Biochemist: The target is a KaiB domain-containing protein from Bacteroidota: MDDSSDSSSTAKHKFLLFVSGMSVKSGRAIENLRLICDKYLTGNYEIEIIDISRDKEQAVIHQIIAIPTLIKTHPIPERIILGDLSDKEKVLRILNIS

The starting antibody Fv, numbered sequentially along each chain, is: VH: QVQLQESGPGLVKPSETLSLTCTVSGFSVSRASWHWVRQAPGKGLEWLGVIDEDGRTTYNTPFTSRLTISVDTSKNQFSLKLSSVTAADTAVYYCARERFSYFDHWGQGTLVTVSS VL: EIVLTQSPDFQSVTPKEKVTITCRASQSVSWRLHWYQQKPDQSPKLLIKHALFLASGIPSRFSGSGSGTDFTLTINSLEAEDAATYYCQQGKDKRTTFGQGTKLEIK

Structural biologist: Every structure and every effect on binding here is a computational prediction, not a measurement.

Biochemist: Does combining VH E98->D and F100->N with VL W31->L and K92->L make the binder less effective?

Structural biologist: Yes, it is predicted to be less effective. Originally, VH E98 forms a salt bridge with target R54, VH F100 lies against target E48, I49 and I50, and VL W31 and K92 both touch target M22. The variant cannot be placed reliably, and no single edit takes the blame.

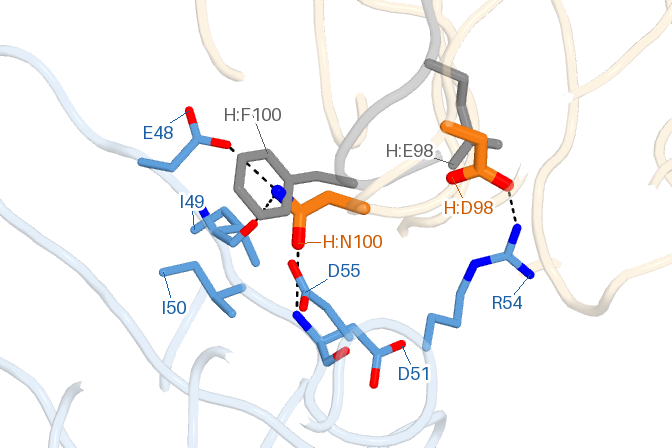
VH F100->N and E98->D near target E48, I50 and R54, with old side chains gray, new ones orange and target residues blue. Only one of the repeated predictions is pictured each time, with dashes for its possible hydrogen bonds; only those that persist from model to model count as bonds in the text.

Biochemist: Should the VL K92->Y variant bind worse than the starting design?

Structural biologist: No, it is expected to bind far better, and becomes the current lead. The lysine rests on target M22, whereas the tyrosine lies against target R54 and makes a backbone hydrogen bond to it. The pose shifts, bringing VH Y102 packing and a VL H50 hydrogen bond to target E48 while breaking the VH E98 salt bridge. Aromatic rings suit arginine's flat face, though the repositioning may matter as much.

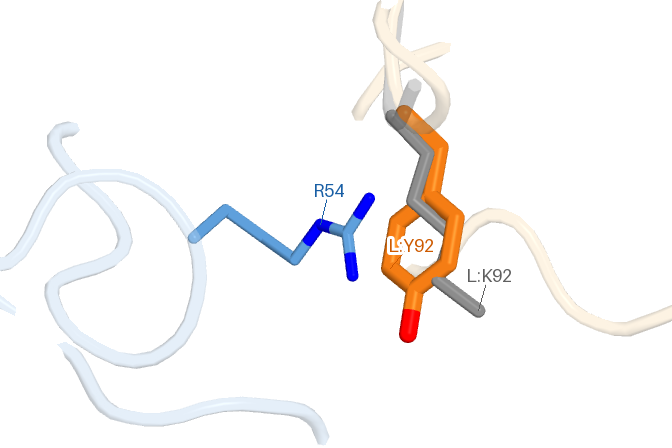
VL K92->Y beside target R54, with the old binder laid onto the new pose.

Biochemist: Should VH F100->Y with VL S28->P, R32->K and F53->W go into affinity maturation?

Structural biologist: No, predicted binding falls sharply, with no dependable pose. In the current lead, VL R32 pairs with target D55, and VL F53 nestles among target I30, R34, I47 and I49. Tryptophan might overfill that site, but its effect isn't isolated.

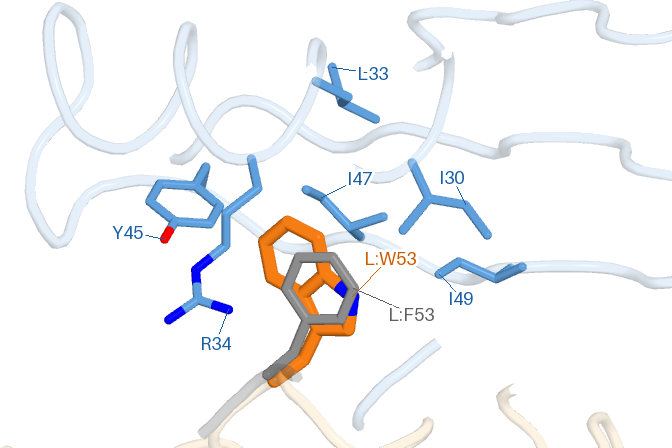
VL F53->W among target I30, R34, I47 and I49.

Biochemist: Does VH F100->K with VL K49->D, F53->A and S56->Q improve, impair or maintain binding?

Structural biologist: It is predicted to impair it severely, and no clear pose emerges. Aspartate replaces the lysine paired with target E48, possibly turning attraction into repulsion, while both phenylalanine rings disappear. Any of these could contribute.

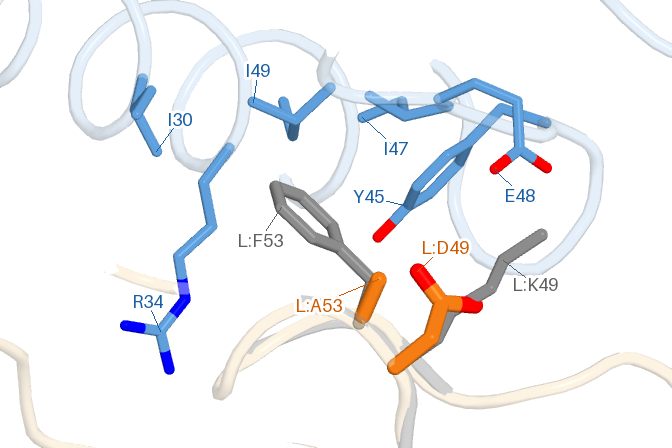
VL F53->A and K49->D near target I30, E48 and I49, with the variant laid onto the earlier pose.

Biochemist: How does VH Y102->N with VL S28->Y, W31->I and K49->Y affect recognition?

Structural biologist: Modelled recognition suffers badly. These edits replace two partners of target E48, VH Y102 and VL K49, and the tryptophan covering target M22, G27 and I30. The new contacts are too uncertain to interpret.

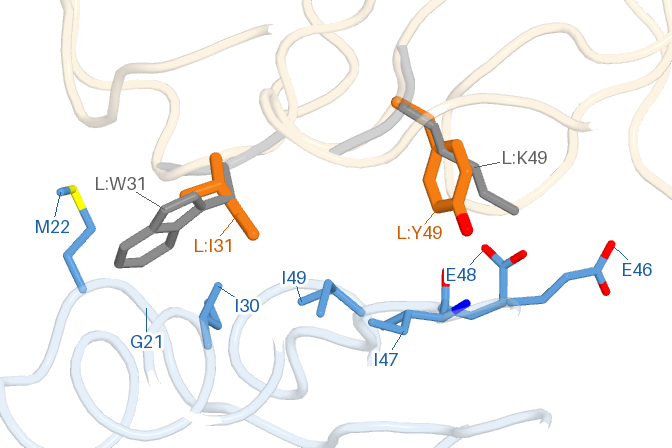
VL W31->I and K49->Y near target M22, I30 and E48, with the variant laid onto the earlier pose.

Biochemist: Is VL W31->L alone predicted to improve on the current lead?

Structural biologist: No, it is a large step backward, leaving no reliable pose. This CDR-L1 tryptophan spans target loop residue M22 and helix residues G27 and I30. Leucine is also hydrophobic, but probably cannot cover the same surface as a broad, flat ring.

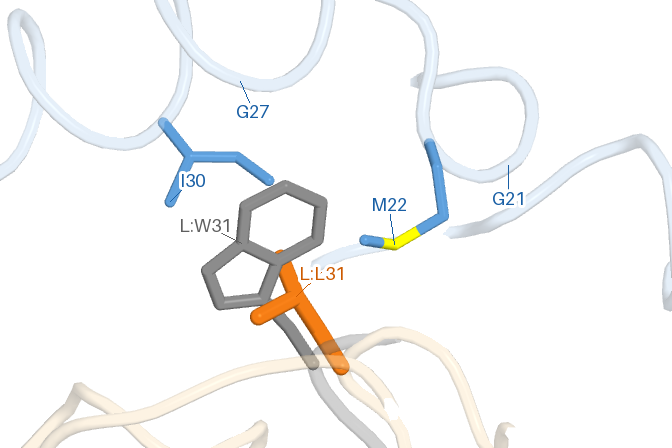
VL W31->L beside target M22, G27 and I30.

Biochemist: Does VH F100->H make the binder less effective?

Structural biologist: No, it is computed to be about equally effective, and isn't carried forward. The CDR-H3 phenylalanine leans on target E48; histidine keeps that contact and also reaches I50. A more polar ring seems acceptable here.

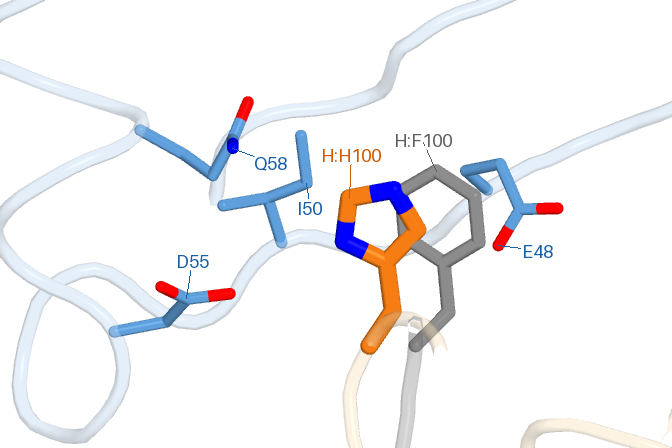
VH F100->H beside target E48 and I50.

Biochemist: Should the VL K49->Y variant bind worse than the current lead?

Structural biologist: Yes, it is expected to. This framework position trades its salt bridge with target E48 for a hydrogen bond to the target I47 backbone. The shifted pose adds contacts, including a salt bridge from VH R99 to target E46, but VH Y102 and VL H50 lose their hydrogen bonds to target E48. That network apparently outweighs its replacements.

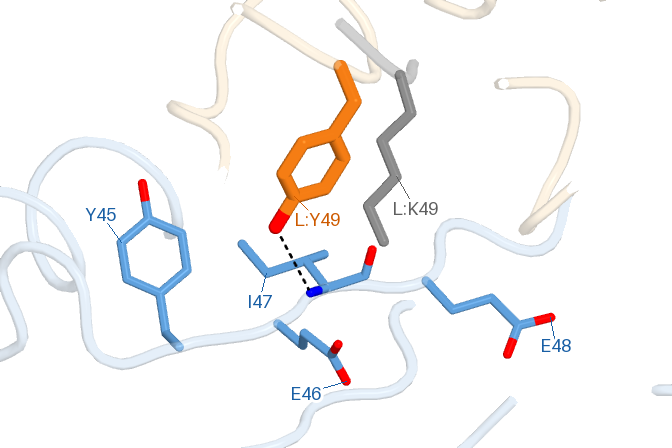
VL K49->Y beside target E46, I47 and E48.

Biochemist: Should VL L52->E go into affinity maturation?

Structural biologist: No, it seems to undermine predicted binding heavily. The CDR-L2 leucine sits against target R34. Glutamate could in principle pair with arginine, yet no convincing pose results, suggesting that nonpolar packing matters more here.

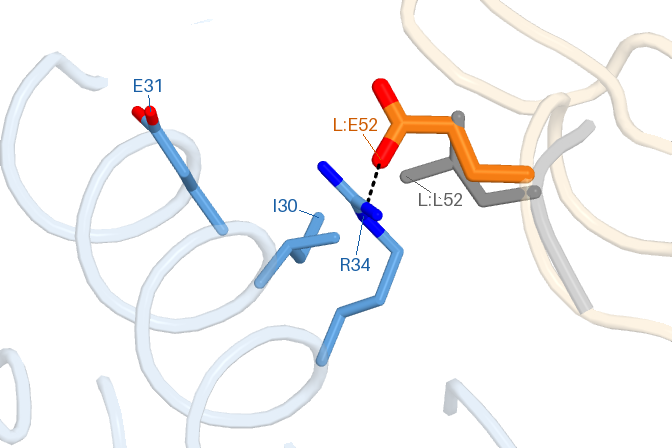
VL L52->E near target I30, E31 and R34.

Biochemist: What is your estimate for VL S30->T?

Structural biologist: It likely impairs binding, going by the prediction. Both residues touch target M22, so the contacts don't explain the cost of the added methyl group.

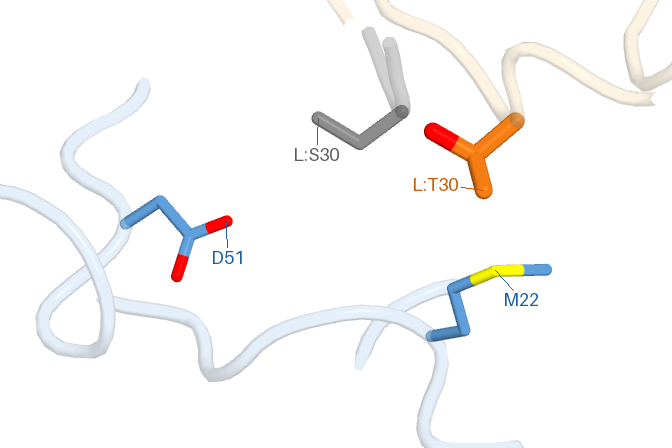
VL S30->T near target M22 and D51.

Biochemist: What does VH F100->A do to recognition?

Structural biologist: Predicted recognition suffers greatly, and the pose becomes uncertain. Alanine removes the ring resting on target E48. Since histidine is tolerated, the position probably needs a ring's bulk rather than phenylalanine specifically.

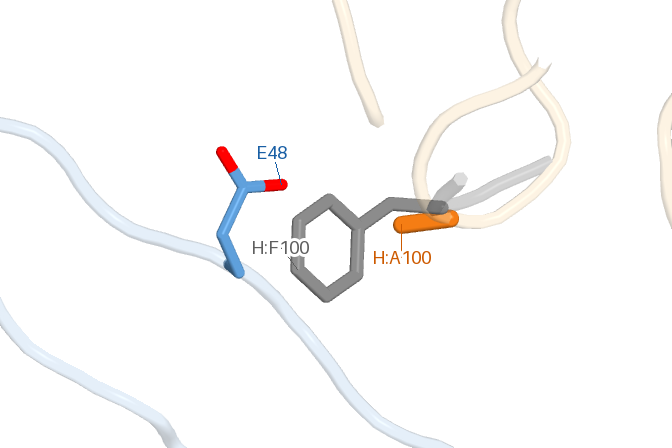
VH F100->A beside target E48, with the variant laid onto the earlier pose.

Biochemist: Is VH F100->Y with VL S28->P, F53->Y and Y92->T predicted to be an improvement?

Structural biologist: No, it is a major setback. VL Y53 adds hydrogen bonds to the target backbone at I30 and R34, but VL T92 touches target M22 instead of R54, and VH Y100 leaves target E48 for I49, I50, D51 and D55. The pose shifts, restoring the VH E98 salt bridge and losing the target E48 contacts gained with VL Y92. Removing that tyrosine may be responsible, though it isn't isolated here.

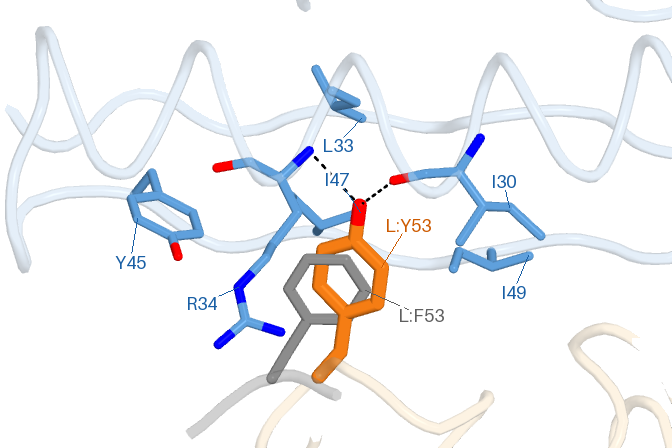
VL F53->Y among target I30, R34, I47 and I49.

Biochemist: Does VL R32->W make the binder less effective?

Structural biologist: Yes, modelled binding weakens. Arginine lies against target R54 and pairs with D55; tryptophan instead contacts target I49 and D51, and VL H50 loses its hydrogen bond to target E48. The cost may come from that disturbance or from the unreplaced salt bridge.

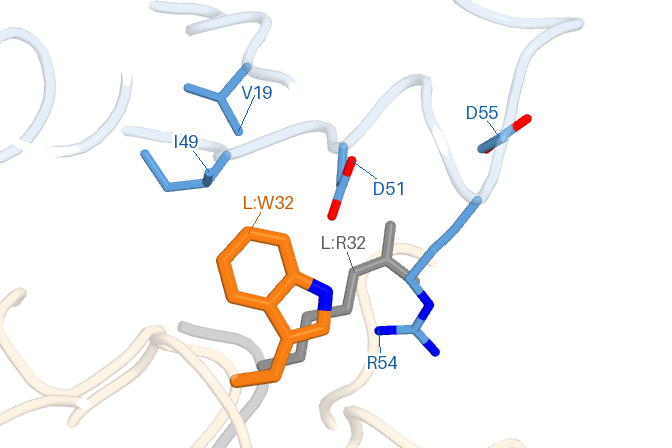
VL R32->W near target I49, D51, R54 and D55.

Biochemist: Should the VH Y102->H variant bind worse than the current lead?

Structural biologist: No, it is predicted to bind far better, and becomes the current lead. Histidine keeps the hydrogen bond to target E48 but gives up tyrosine's packing there, while VL K49 gains packing against that glutamate. The smaller ring may let its neighbours settle, though these modest changes don't fully explain so large a gain.

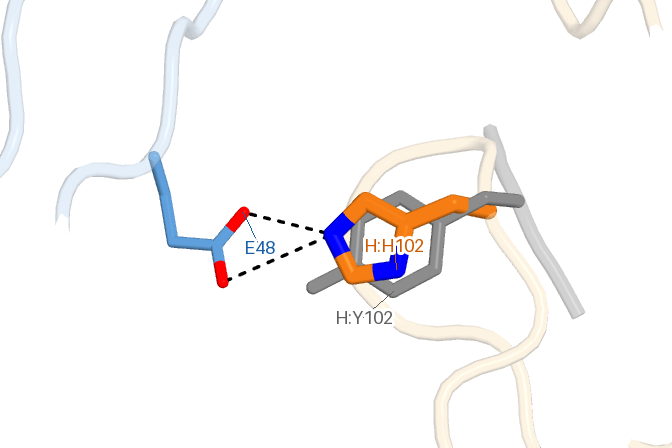
VH Y102->H beside target E48.

Biochemist: Should VH D54->S and F100->Y with VL R32->I and T96->W go into affinity maturation?

Structural biologist: Yes, computed binding improves, and all four join the current lead. VL I32 gives up the salt bridge to target D55, but VL K94 takes it over and replaces VL Y92 in packing against target R54. VL G91 gains a backbone hydrogen bond to that arginine, which VL W96 only grazes. VH Y100 keeps the phenylalanine's latest contacts, target L16, E48 and I50, and VH position 54 makes no lasting contact either way. The CDR-L3 rearrangement may help, but no edit earns individual credit.

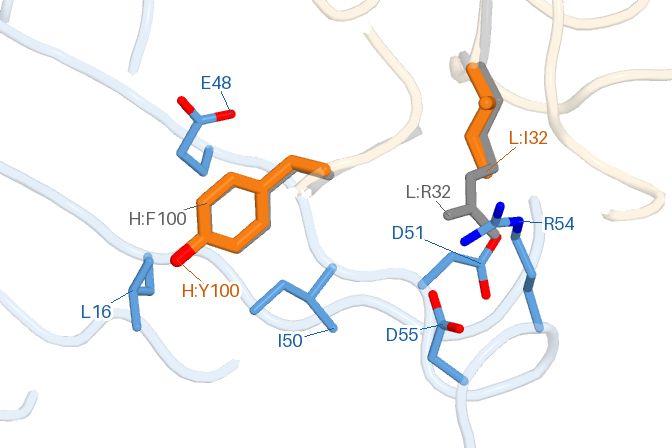
VH F100->Y and VL R32->I near target L16, E48, I50, R54 and D55.

Biochemist: Does VH S101->G and H102->Y with VL W31->F and K94->T improve, impair or maintain binding?

Structural biologist: It is expected to impair it greatly. VL T94 loses the lysine's hold on target R54 and D55, and VH G101 no longer brushes target R54. VL F31 keeps target M22 and I30 but misses S26 and G27, while VH Y102 reverses a favorable edit. These losses probably add up.

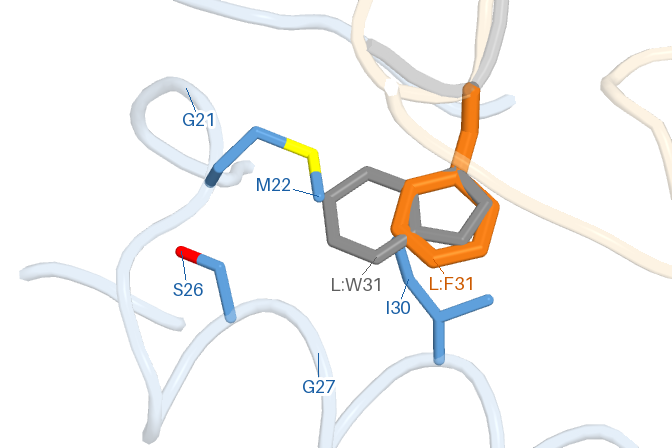
VL W31->F beside target M22, S26, G27 and I30.

Biochemist: How does VH R97->N with VL I32->F, H50->F and S56->V affect recognition?

Structural biologist: Predicted recognition drops steeply, without a trustworthy pose. In the current lead, VL H50 hydrogen-bonds to target E48 and the I49 backbone, and VL S56 to target K12. Phenylalanine and valine side chains cannot make such bonds, which may matter, although the four edits can't be separated.

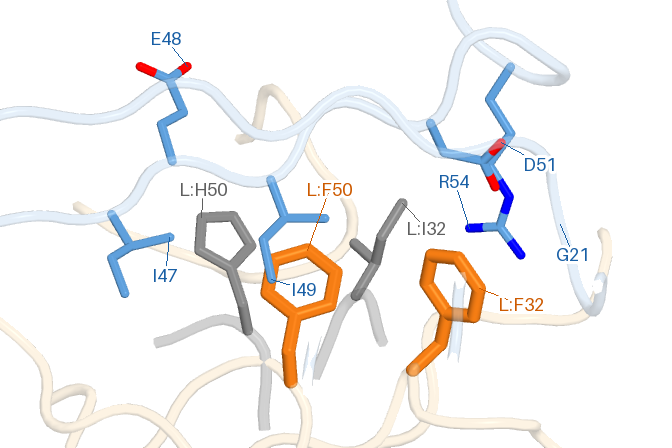
VL H50->F and I32->F near target E48, I49, D51 and R54.

Biochemist: Which design comes out best overall?

Structural biologist: The one carrying VH D54->S, F100->Y and Y102->H with VL R32->I, K92->Y and T96->W. It has a confidently modelled interface and is predicted to bind far better than the start: VH: QVQLQESGPGLVKPSETLSLTCTVSGFSVSRASWHWVRQAPGKGLEWLGVIDESGRTTYNTPFTSRLTISVDTSKNQFSLKLSSVTAADTAVYYCARERYSHFDHWGQGTLVTVSS VL: EIVLTQSPDFQSVTPKEKVTITCRASQSVSWILHWYQQKPDQSPKLLIKHALFLASGIPSRFSGSGSGTDFTLTINSLEAEDAATYYCQQGYDKRWTFGQGTKLEIK

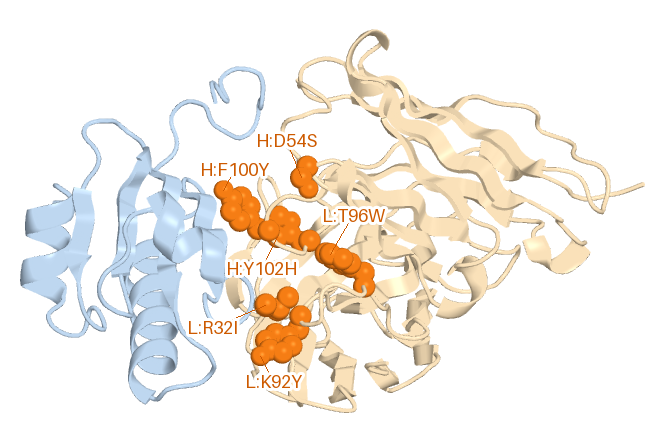
The whole final complex, with the target pale blue, the binder pale orange and side chains that differ from the start as orange spheres.

Biochemist: What does this target want from a binder?

Structural biologist: The predictions favor surrounding target E48 with a positive charge at VL 49, hydrogen-bonding histidines at VL 50 and VH 102, and a ring at VH 100. They favor broad nonpolar cover nearby: VL W31 over target M22 and the helix, VL L52 against target R34, and VL F53 between helix and strand. At the target's R54 and D55 loop, they favor tyrosine at VL 92, backbone hydrogen bonds from CDR-L3, and a positive partner such as VL K94.

They argue against leucine at VL 31, alanine at VH 100, glutamate at VL 52, threonine at VL 30, and edits that gain contacts elsewhere at the expense of the network around target E48.